Student: The target is a globin from Spongiibacter: MQSPYEMLGEAGIRHLVDRFYQYMDSEARYAEIRAMHAQDLGPVREYFSQYLISWMGGPPVYMESRGSMCITAAHKPLGIQPRHSQQWLDCFADALSDRDDAEQLKQMLMPPLAAITRMLEAKTAKA

The starting minibinder is: SSPVEELMDLILEVARQGKSKDPEAIKELAAFARKHKLSAQEIKEQAPKTAENYEEEIIFYFAQALMELLIELSK

Co-folded model of the target and the binder:
């Protein structure tokens, strides 16, 4: 079985990220997490693409761009709650659902992403 | 600790060693999971609980190792 990076490639990952933000921007059920983002999604689209490329086993473009794989500081002001994580994960699943291999990718990607979102909830909780 | 909690500790150790993409390390994790008859659902439920207790730089590699383990178990 191919890795997610081999299945998607850089172009596939960037397309997935574009779809992810298209759903977030258009679907009422994602309005809360959309409001947590800047009006211009361009920068976050690029950062998230780089994160996924690196995380899925492609070139380490996020590390080279940001100096570390740390995303907690960017999320610290937001106070990520479980409902935000669920909306985010649901939106990511929607973006994957456009593909013929969607179920295979969901099985490989959704649990590790859920682990990352749980870490962000814990690390960004307001003291 | 339970076998699924022990598996999480093993995945964390693989991540700490920089072996998240080492096929032999991943096969050993899968062998542990199969030996103890841990379902994919149990693993999926426990991983977020584990992740909340650890630092981000390890969780990045933990998530990679988890991804590789789930690929291996699907074979």
């Amino acid at each position: 079985m191919q890795s997610p990076y081999e299945m998607l490639g850089e172009a596939g990952i960037r397309h997935l990220v574009d779809r992810f933000y298209q759903y977030m921007d258009s679907e009422a059920r994602y309005a809360e997490i959309r409001a947590m983002h800047a009006q211009d999604l361009g920068p976050v689209r690029e950062y998230f693409s780089q994160y996924l490329i690196s995380w899925m086993g492609g070139p380490p473009v996020y590390m080279e761009s940001r100096g570390s794989m740390c995303i907690t500081a960017a999320h610290k002001p937001l106070g990520i709650q479980p409902r935000h994580s669920q909306q985010w994960l649901d939106c990511f699943a929607d973006a994957l659902s456009d593909r013929d291999d969607a179920e295979q990718l969901k099985q490989m990607l959704m649990p590790p992403l859920a682990a990352i979102t749980r870490m962000l909830e814990a690390k960004t909780a307001k003291a | 600790s339970s076998p699924v909690e022990e598996l999480m500790d093993l995945i964390l150790e693989v991540a700490r060693q920089g072996k998240s993409k080492d096929p032999e390390a991943i096969k050993e994790l899968a062998a542990f999971a199969r030996k103890h008859k841990l379902s994919a659902q149990e693993i999926k439920e426990q991983a977020p609980k584990t992740a909340e207790n650890y630092e981000e730089e390890i969780i990045f590699y933990f998530a990679q190792a988890l991804m590789e383990l789930l690929i291996e178990l699907s074979k």

Tutor: Every structure and effect here comes from comparing computed models of the complex, not from measurement.

Student: Binder E56 touches target C70, I71, T72 and M119, hydrogen-bonding to T72 and the backbones of I71 and T72. How does E56->F compare with the start?

Tutor: Predicted binding is impaired. The variant has no reliable pose, but phenylalanine's side chain cannot make those hydrogen bonds, a plausible cause.

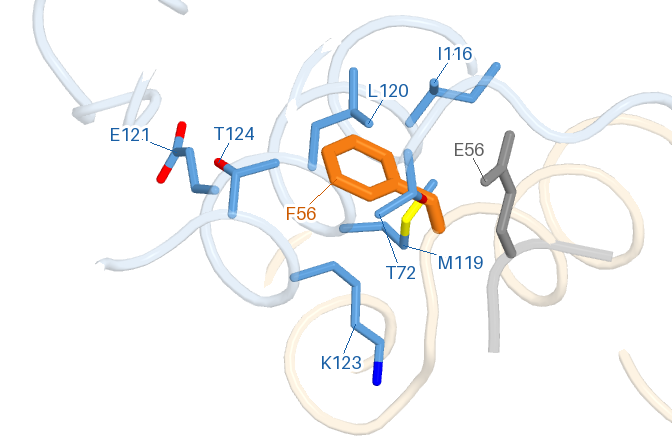
E56->F overlaid on the earlier pose near target T72 and M119, with the old side chain gray, the new orange and target residues blue. Dashes in these pictures mark polar contacts in a single prediction; the text follows the consensus of the predictions, so the two can differ.

Student: Binder E55 pairs with target K123, F60 touches target Y51, W55 and M69, and M67 meets target P4 and M56. What follows from E55->F + F60->D + M67->V?

Tutor: Greatly reduced predicted binding, with no dependable pose. Putting charge into an aromatic patch may be costly, though no swap is isolated.

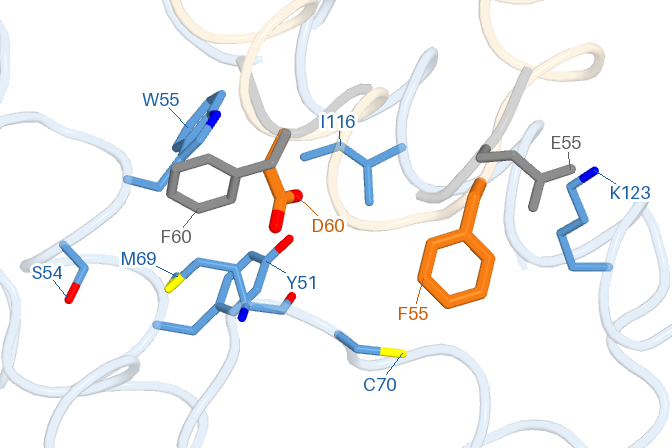
F60->D and E55->F overlaid on the earlier pose near target Y51, W55 and K123.

Student: Binder I59 rests against target I116 and M119. Does binding rise with I59->M?

Tutor: No, it is predicted to stay flat. Methionine keeps only the M119 contact, yet this flexible hydrophobic chain apparently suffices. I59 stays.

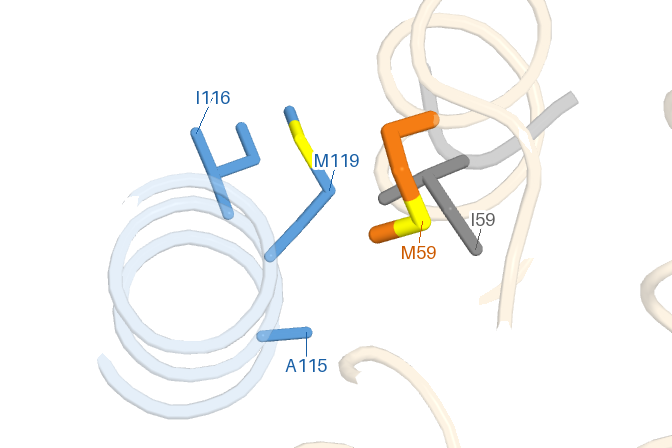
I59->M beside target I116 and M119.

Student: Binder L70 touches target P111. Which way does L70->Y move binding?

Tutor: Neither way appreciably, in the model. Tyrosine still meets P111, suggesting room for a ring but no reward. L70 stays.

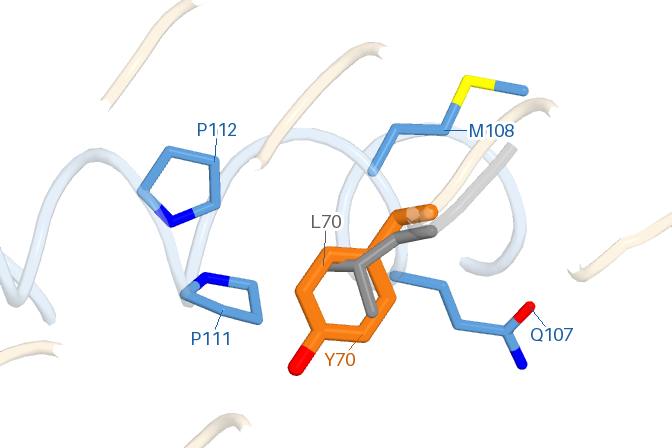
L70->Y beside target P111 and P112.

Student: Gain, loss or no change from E56->N, at the position bonded to target I71 and T72?

Tutor: A predicted loss, with the pose uncertain. Asparagine can hydrogen-bond but is neutral, so the negative charge may matter.

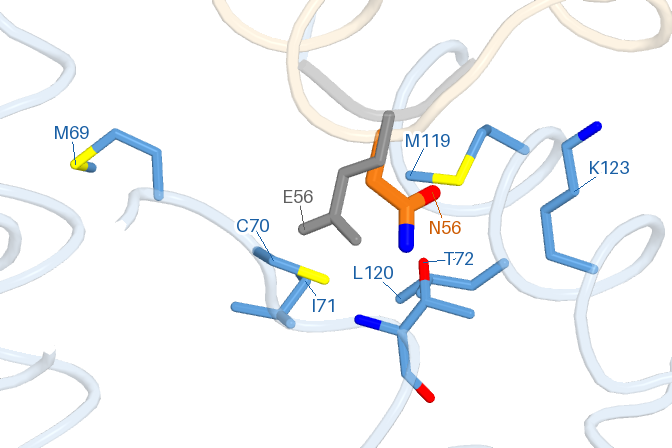
E56->N overlaid on the earlier pose near target I71 and T72.

Student: With E56->V at that same site, is the complex more or less stable?

Tutor: Much less stable, by prediction. No trustworthy pose emerges, but valine offers neither charge nor side-chain hydrogen bonds, which probably hurts.

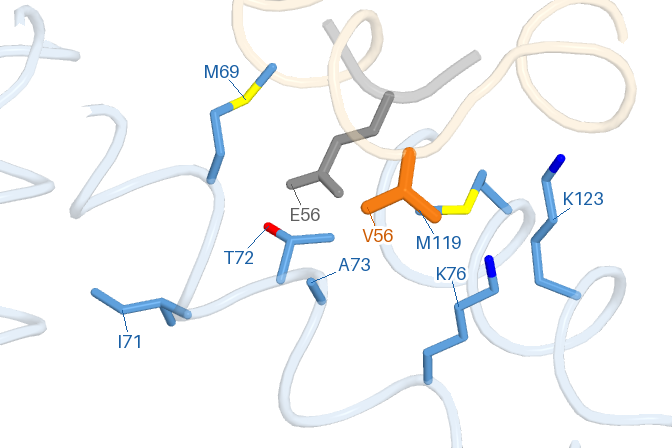
E56->V near target I71 and T72.

Student: Binder E68, in helix 4, has no lasting target contact. What is expected of E68->Y?

Tutor: Binding is expected to improve greatly, and this becomes the working design. Tyrosine reaches target M1 and S3, apparently extending the interface to the target's N-terminus.

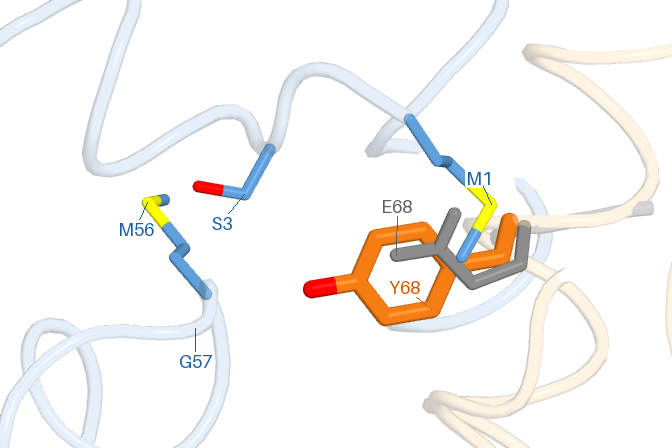
E68->Y beside target M1 and S3.

Student: Binder A47 grazes target A115, P48 touches target A114 and R118, and A63 nestles against target W55, P112 and I116. What does A47->F + P48->Y + A63->V do?

Tutor: It sharply reduces predicted binding. F47 meets A115, Y48 keeps R118 and V63 keeps its neighbours, but binder E52 loses its salt bridge to target R118. The combined bulk may displace helix 3.

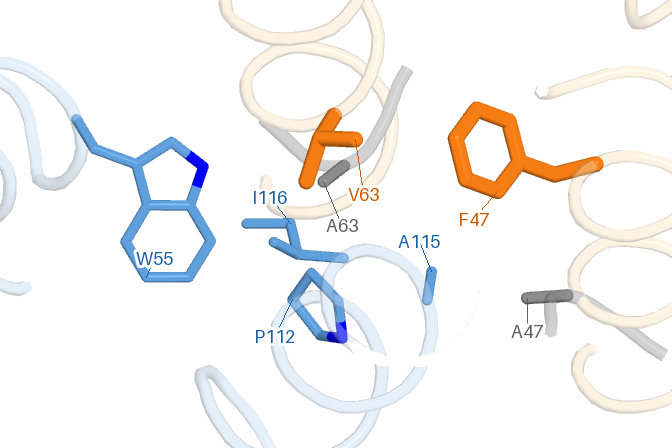
A63->V and A47->F near target W55, P112 and A115.

Student: Binder L66 lies against target P111 and P112. Does L66->H raise binding?

Tutor: No, predicted binding falls. Histidine keeps both prolines, but nearby bonds shift: binder K44 gains target Q107, while binder E55 and E56 lose target K123 and I71 respectively. Those losses may contribute.

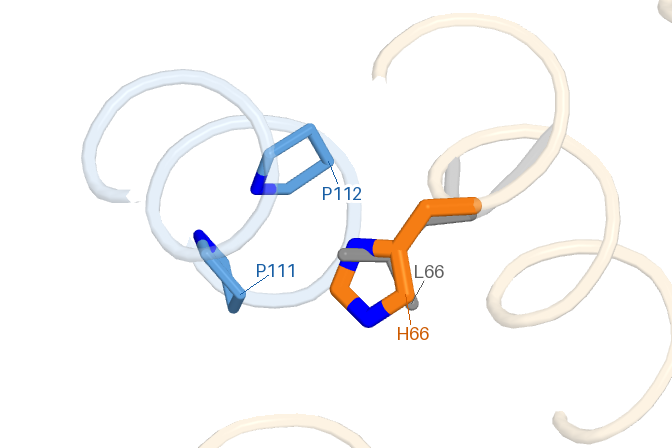
L66->H beside target P111 and P112.

Student: Binder E52, in helix 3, forms a salt bridge with target R118. Which direction does E52->F take binding?

Tutor: Steeply downward in the prediction. The ring touches target R118, M119 and A122, but the bridge is gone, as is binder E55's to target K123. Extra packing seemingly cannot replace charge pairing.

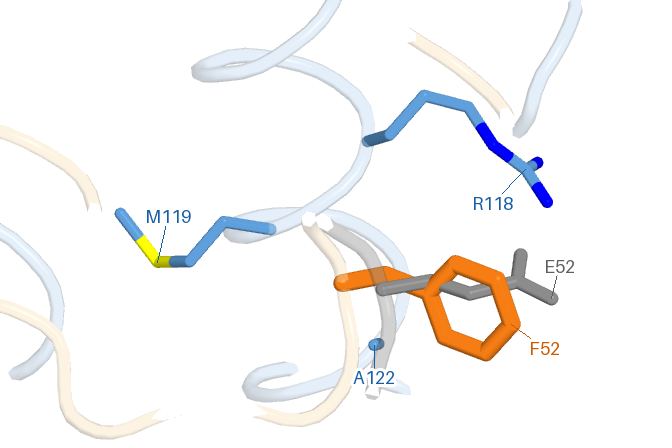
E52->F beside target R118, M119 and A122.

Student: Binder Q64 hydrogen-bonds to target W55's backbone. Is Q64->L a gain, a loss or neither?

Tutor: A large predicted loss. Leucine touches W55 but cannot bond to it, probably leaving a backbone group unsatisfied.

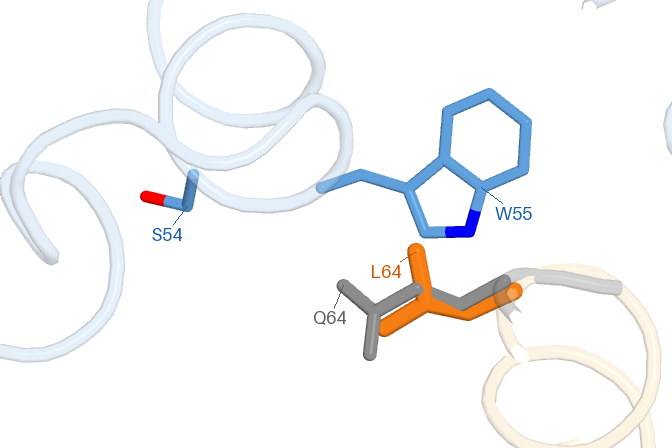
Q64->L beside target S54 and W55.

Student: Binder P48 touches target A114 and R118, E56 bonds to target I71 and T72, and Y68 meets target M1 and S3. How stable is the complex with P48->L + E56->D + Y68->F?

Tutor: About as stable as with the working design, by prediction, so none is kept. L48 retains A114, F68 retains S3, and D56 preserves the hydrogen bonds. Since asparagine fares worse there, the carboxylate looks important.

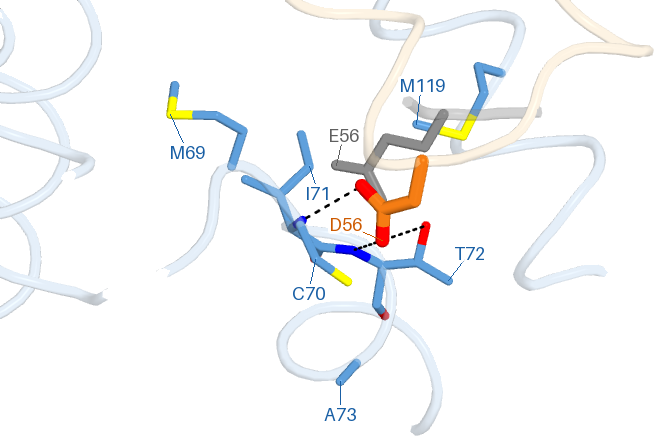
E56->D beside target C70, I71 and T72.

Student: How does Y68->P compare, replacing the ring against target M1 and S3?

Tutor: Predicted binding is severely impaired. Proline keeps only M1 and probably distorts helix 4, having no backbone NH to donate.

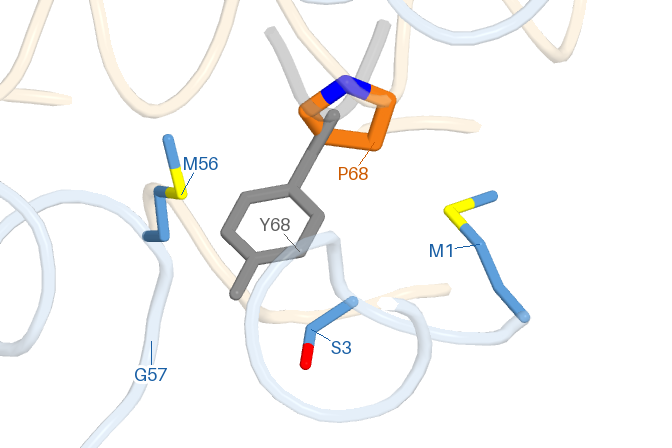
Y68->P near target M1 and S3.

Student: What is the consequence of I59->F, where isoleucine meets target I116 and M119?

Tutor: Much weaker modelled binding. The ring adds target A115, but binder A51 changes partners and binder E55 loses its salt bridge. A rigid ring may crowd a site that accommodates flexible methionine.

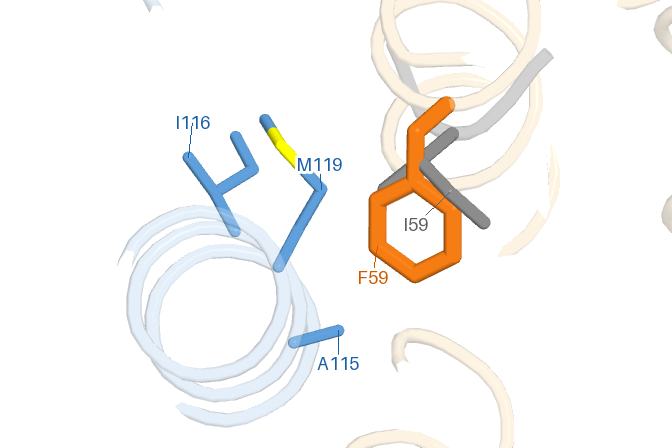
I59->F beside target A115, I116 and M119.

Student: Binder loop residue Y54 skims target M119 and K123, E56 bonds to target I71 and T72, and L66 touches target P111 and P112. Does binding rise with Y54->V + E56->D + L66->H?

Tutor: Yes, predicted binding rises greatly, and all three join Y68 in the working design. V54 remains marginal, D56 keeps the hydrogen bonds and H66 keeps both prolines. Binder K44, E57 and F60 gain target Q107, C70 and S54 respectively, although binder E55 loses its salt bridge. L66->H alone is unfavorable, so context seems to matter; the contacts do not settle why.

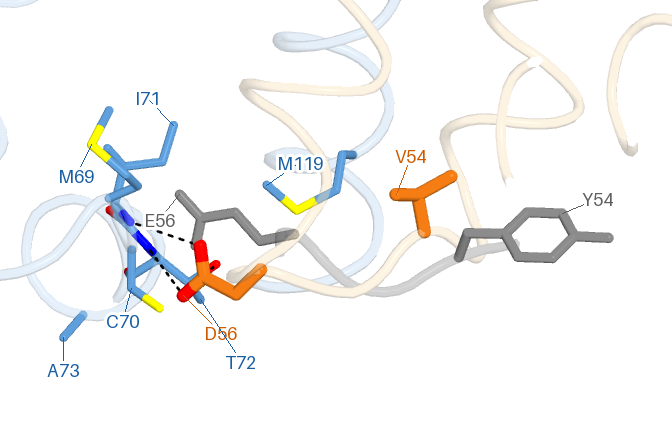
E56->D and Y54->V near target C70, T72 and M119.

Student: Binder Y68 now rests on target S3. Gain, loss or no change from Y68->N?

Tutor: A large computed loss. Asparagine holds no steady contact, and binder F60 and Y61 lose target M69. With tyrosine and phenylalanine both reaching S3, an aromatic ring seems to suit this position.

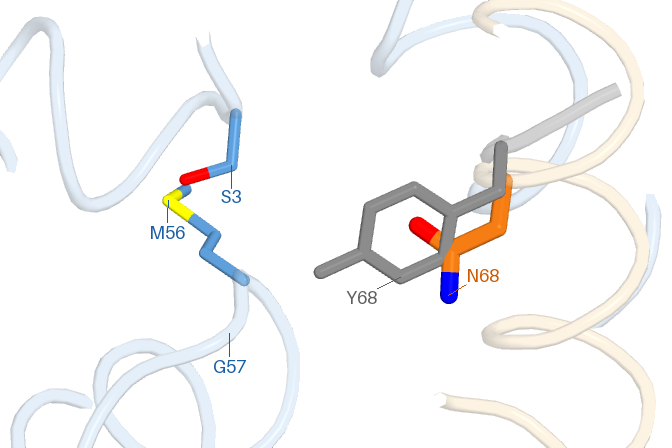
Y68->N near target S3.

Student: Binder A47 only brushes target A115. Does A47->S make the complex more or less stable?

Tutor: Far less stable in the model. Serine grazes target R118, while binder K44, P48 and A51 lose target Q107, R118 and A115 respectively. Helix 3 appears to slide toward target M119, though why so small a swap does this is unclear.

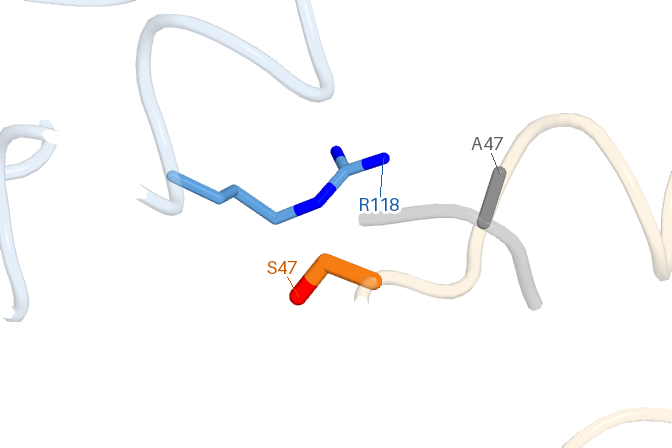
A47->S near target R118.

Student: Binder E52 pairs with target R118, Y61 touches target M69, and E72 hardly reaches target M1. Which way does binding go with E52->V + Y61->V + E72->L?

Tutor: Sharply downward, as modelled. V52 touches target R118 and A122 without a salt bridge, V61 loses contact and L72 remains peripheral. The missing bridge echoes E52->F, but the swaps cannot be separated.

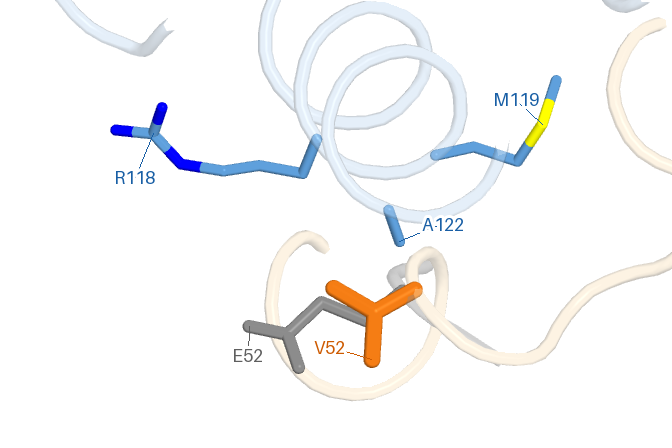
E52->V beside target R118 and A122.

Student: Binder E52 bridges to target R118, I59 meets target I116 and M119, and L70 touches target P111 and P112. Is E52->Q + I59->L + L70->F a gain, a loss or neither?

Tutor: A large predicted loss. Q52 meets target A122 instead of R118, L59 keeps only M119, and F70 retains both prolines. Losing the charge pair is again a plausible contributor, though not isolated.

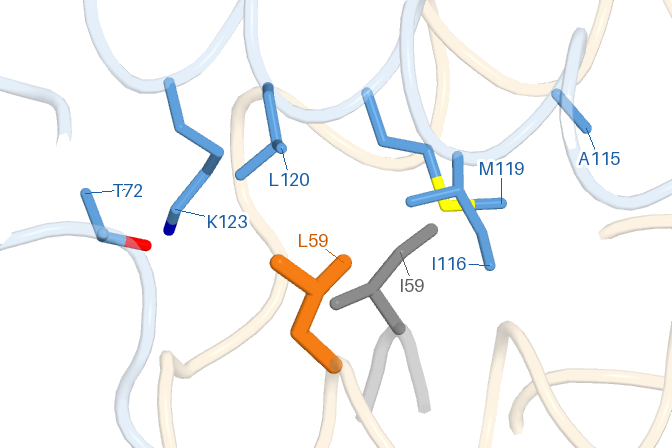
I59->L near target I116 and M119.

Student: Which design ranks best overall?

Tutor: The one carrying Y54->V + E56->D + L66->H + E68->Y, predicted to bind far better than the start: SSPVEELMDLILEVARQGKSKDPEAIKELAAFARKHKLSAQEIKEQAPKTAENVEDEIIFYFAQAHMYLLIELSK

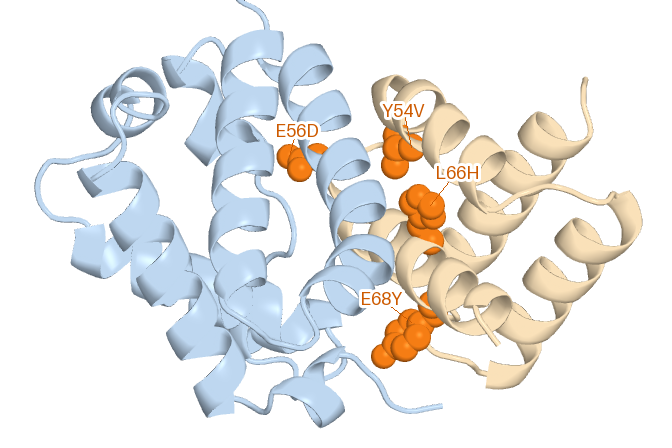
The final complex, with the target pale blue, the binder pale orange and side chains changed from the start as orange spheres.

Student: What does this target want from a binder?

Tutor: The predictions favor a hydrophobic face on binder helix 4, held by precise polar contacts. Binder I59, F60, A63, M67, L70 and I71 cover the surface around target W55, M108, P112 and I116. Position 59 suits isoleucine or methionine, while 70 also tolerates tyrosine. An aromatic ring at binder 68 extends that face to the target's N-terminus.

The favored polar anchors are a carboxylate at binder 56 for target I71 and T72, glutamate at binder 52 for target R118, and glutamine at binder 64 for target W55's backbone. Binder V54 and H66 are supported only as a set with D56.

On the binder, the predictions argue for keeping alanine at 47 and against neutralizing 52 or 56, making 64 nonpolar, crowding 59 with a ring, or putting proline or asparagine at 68.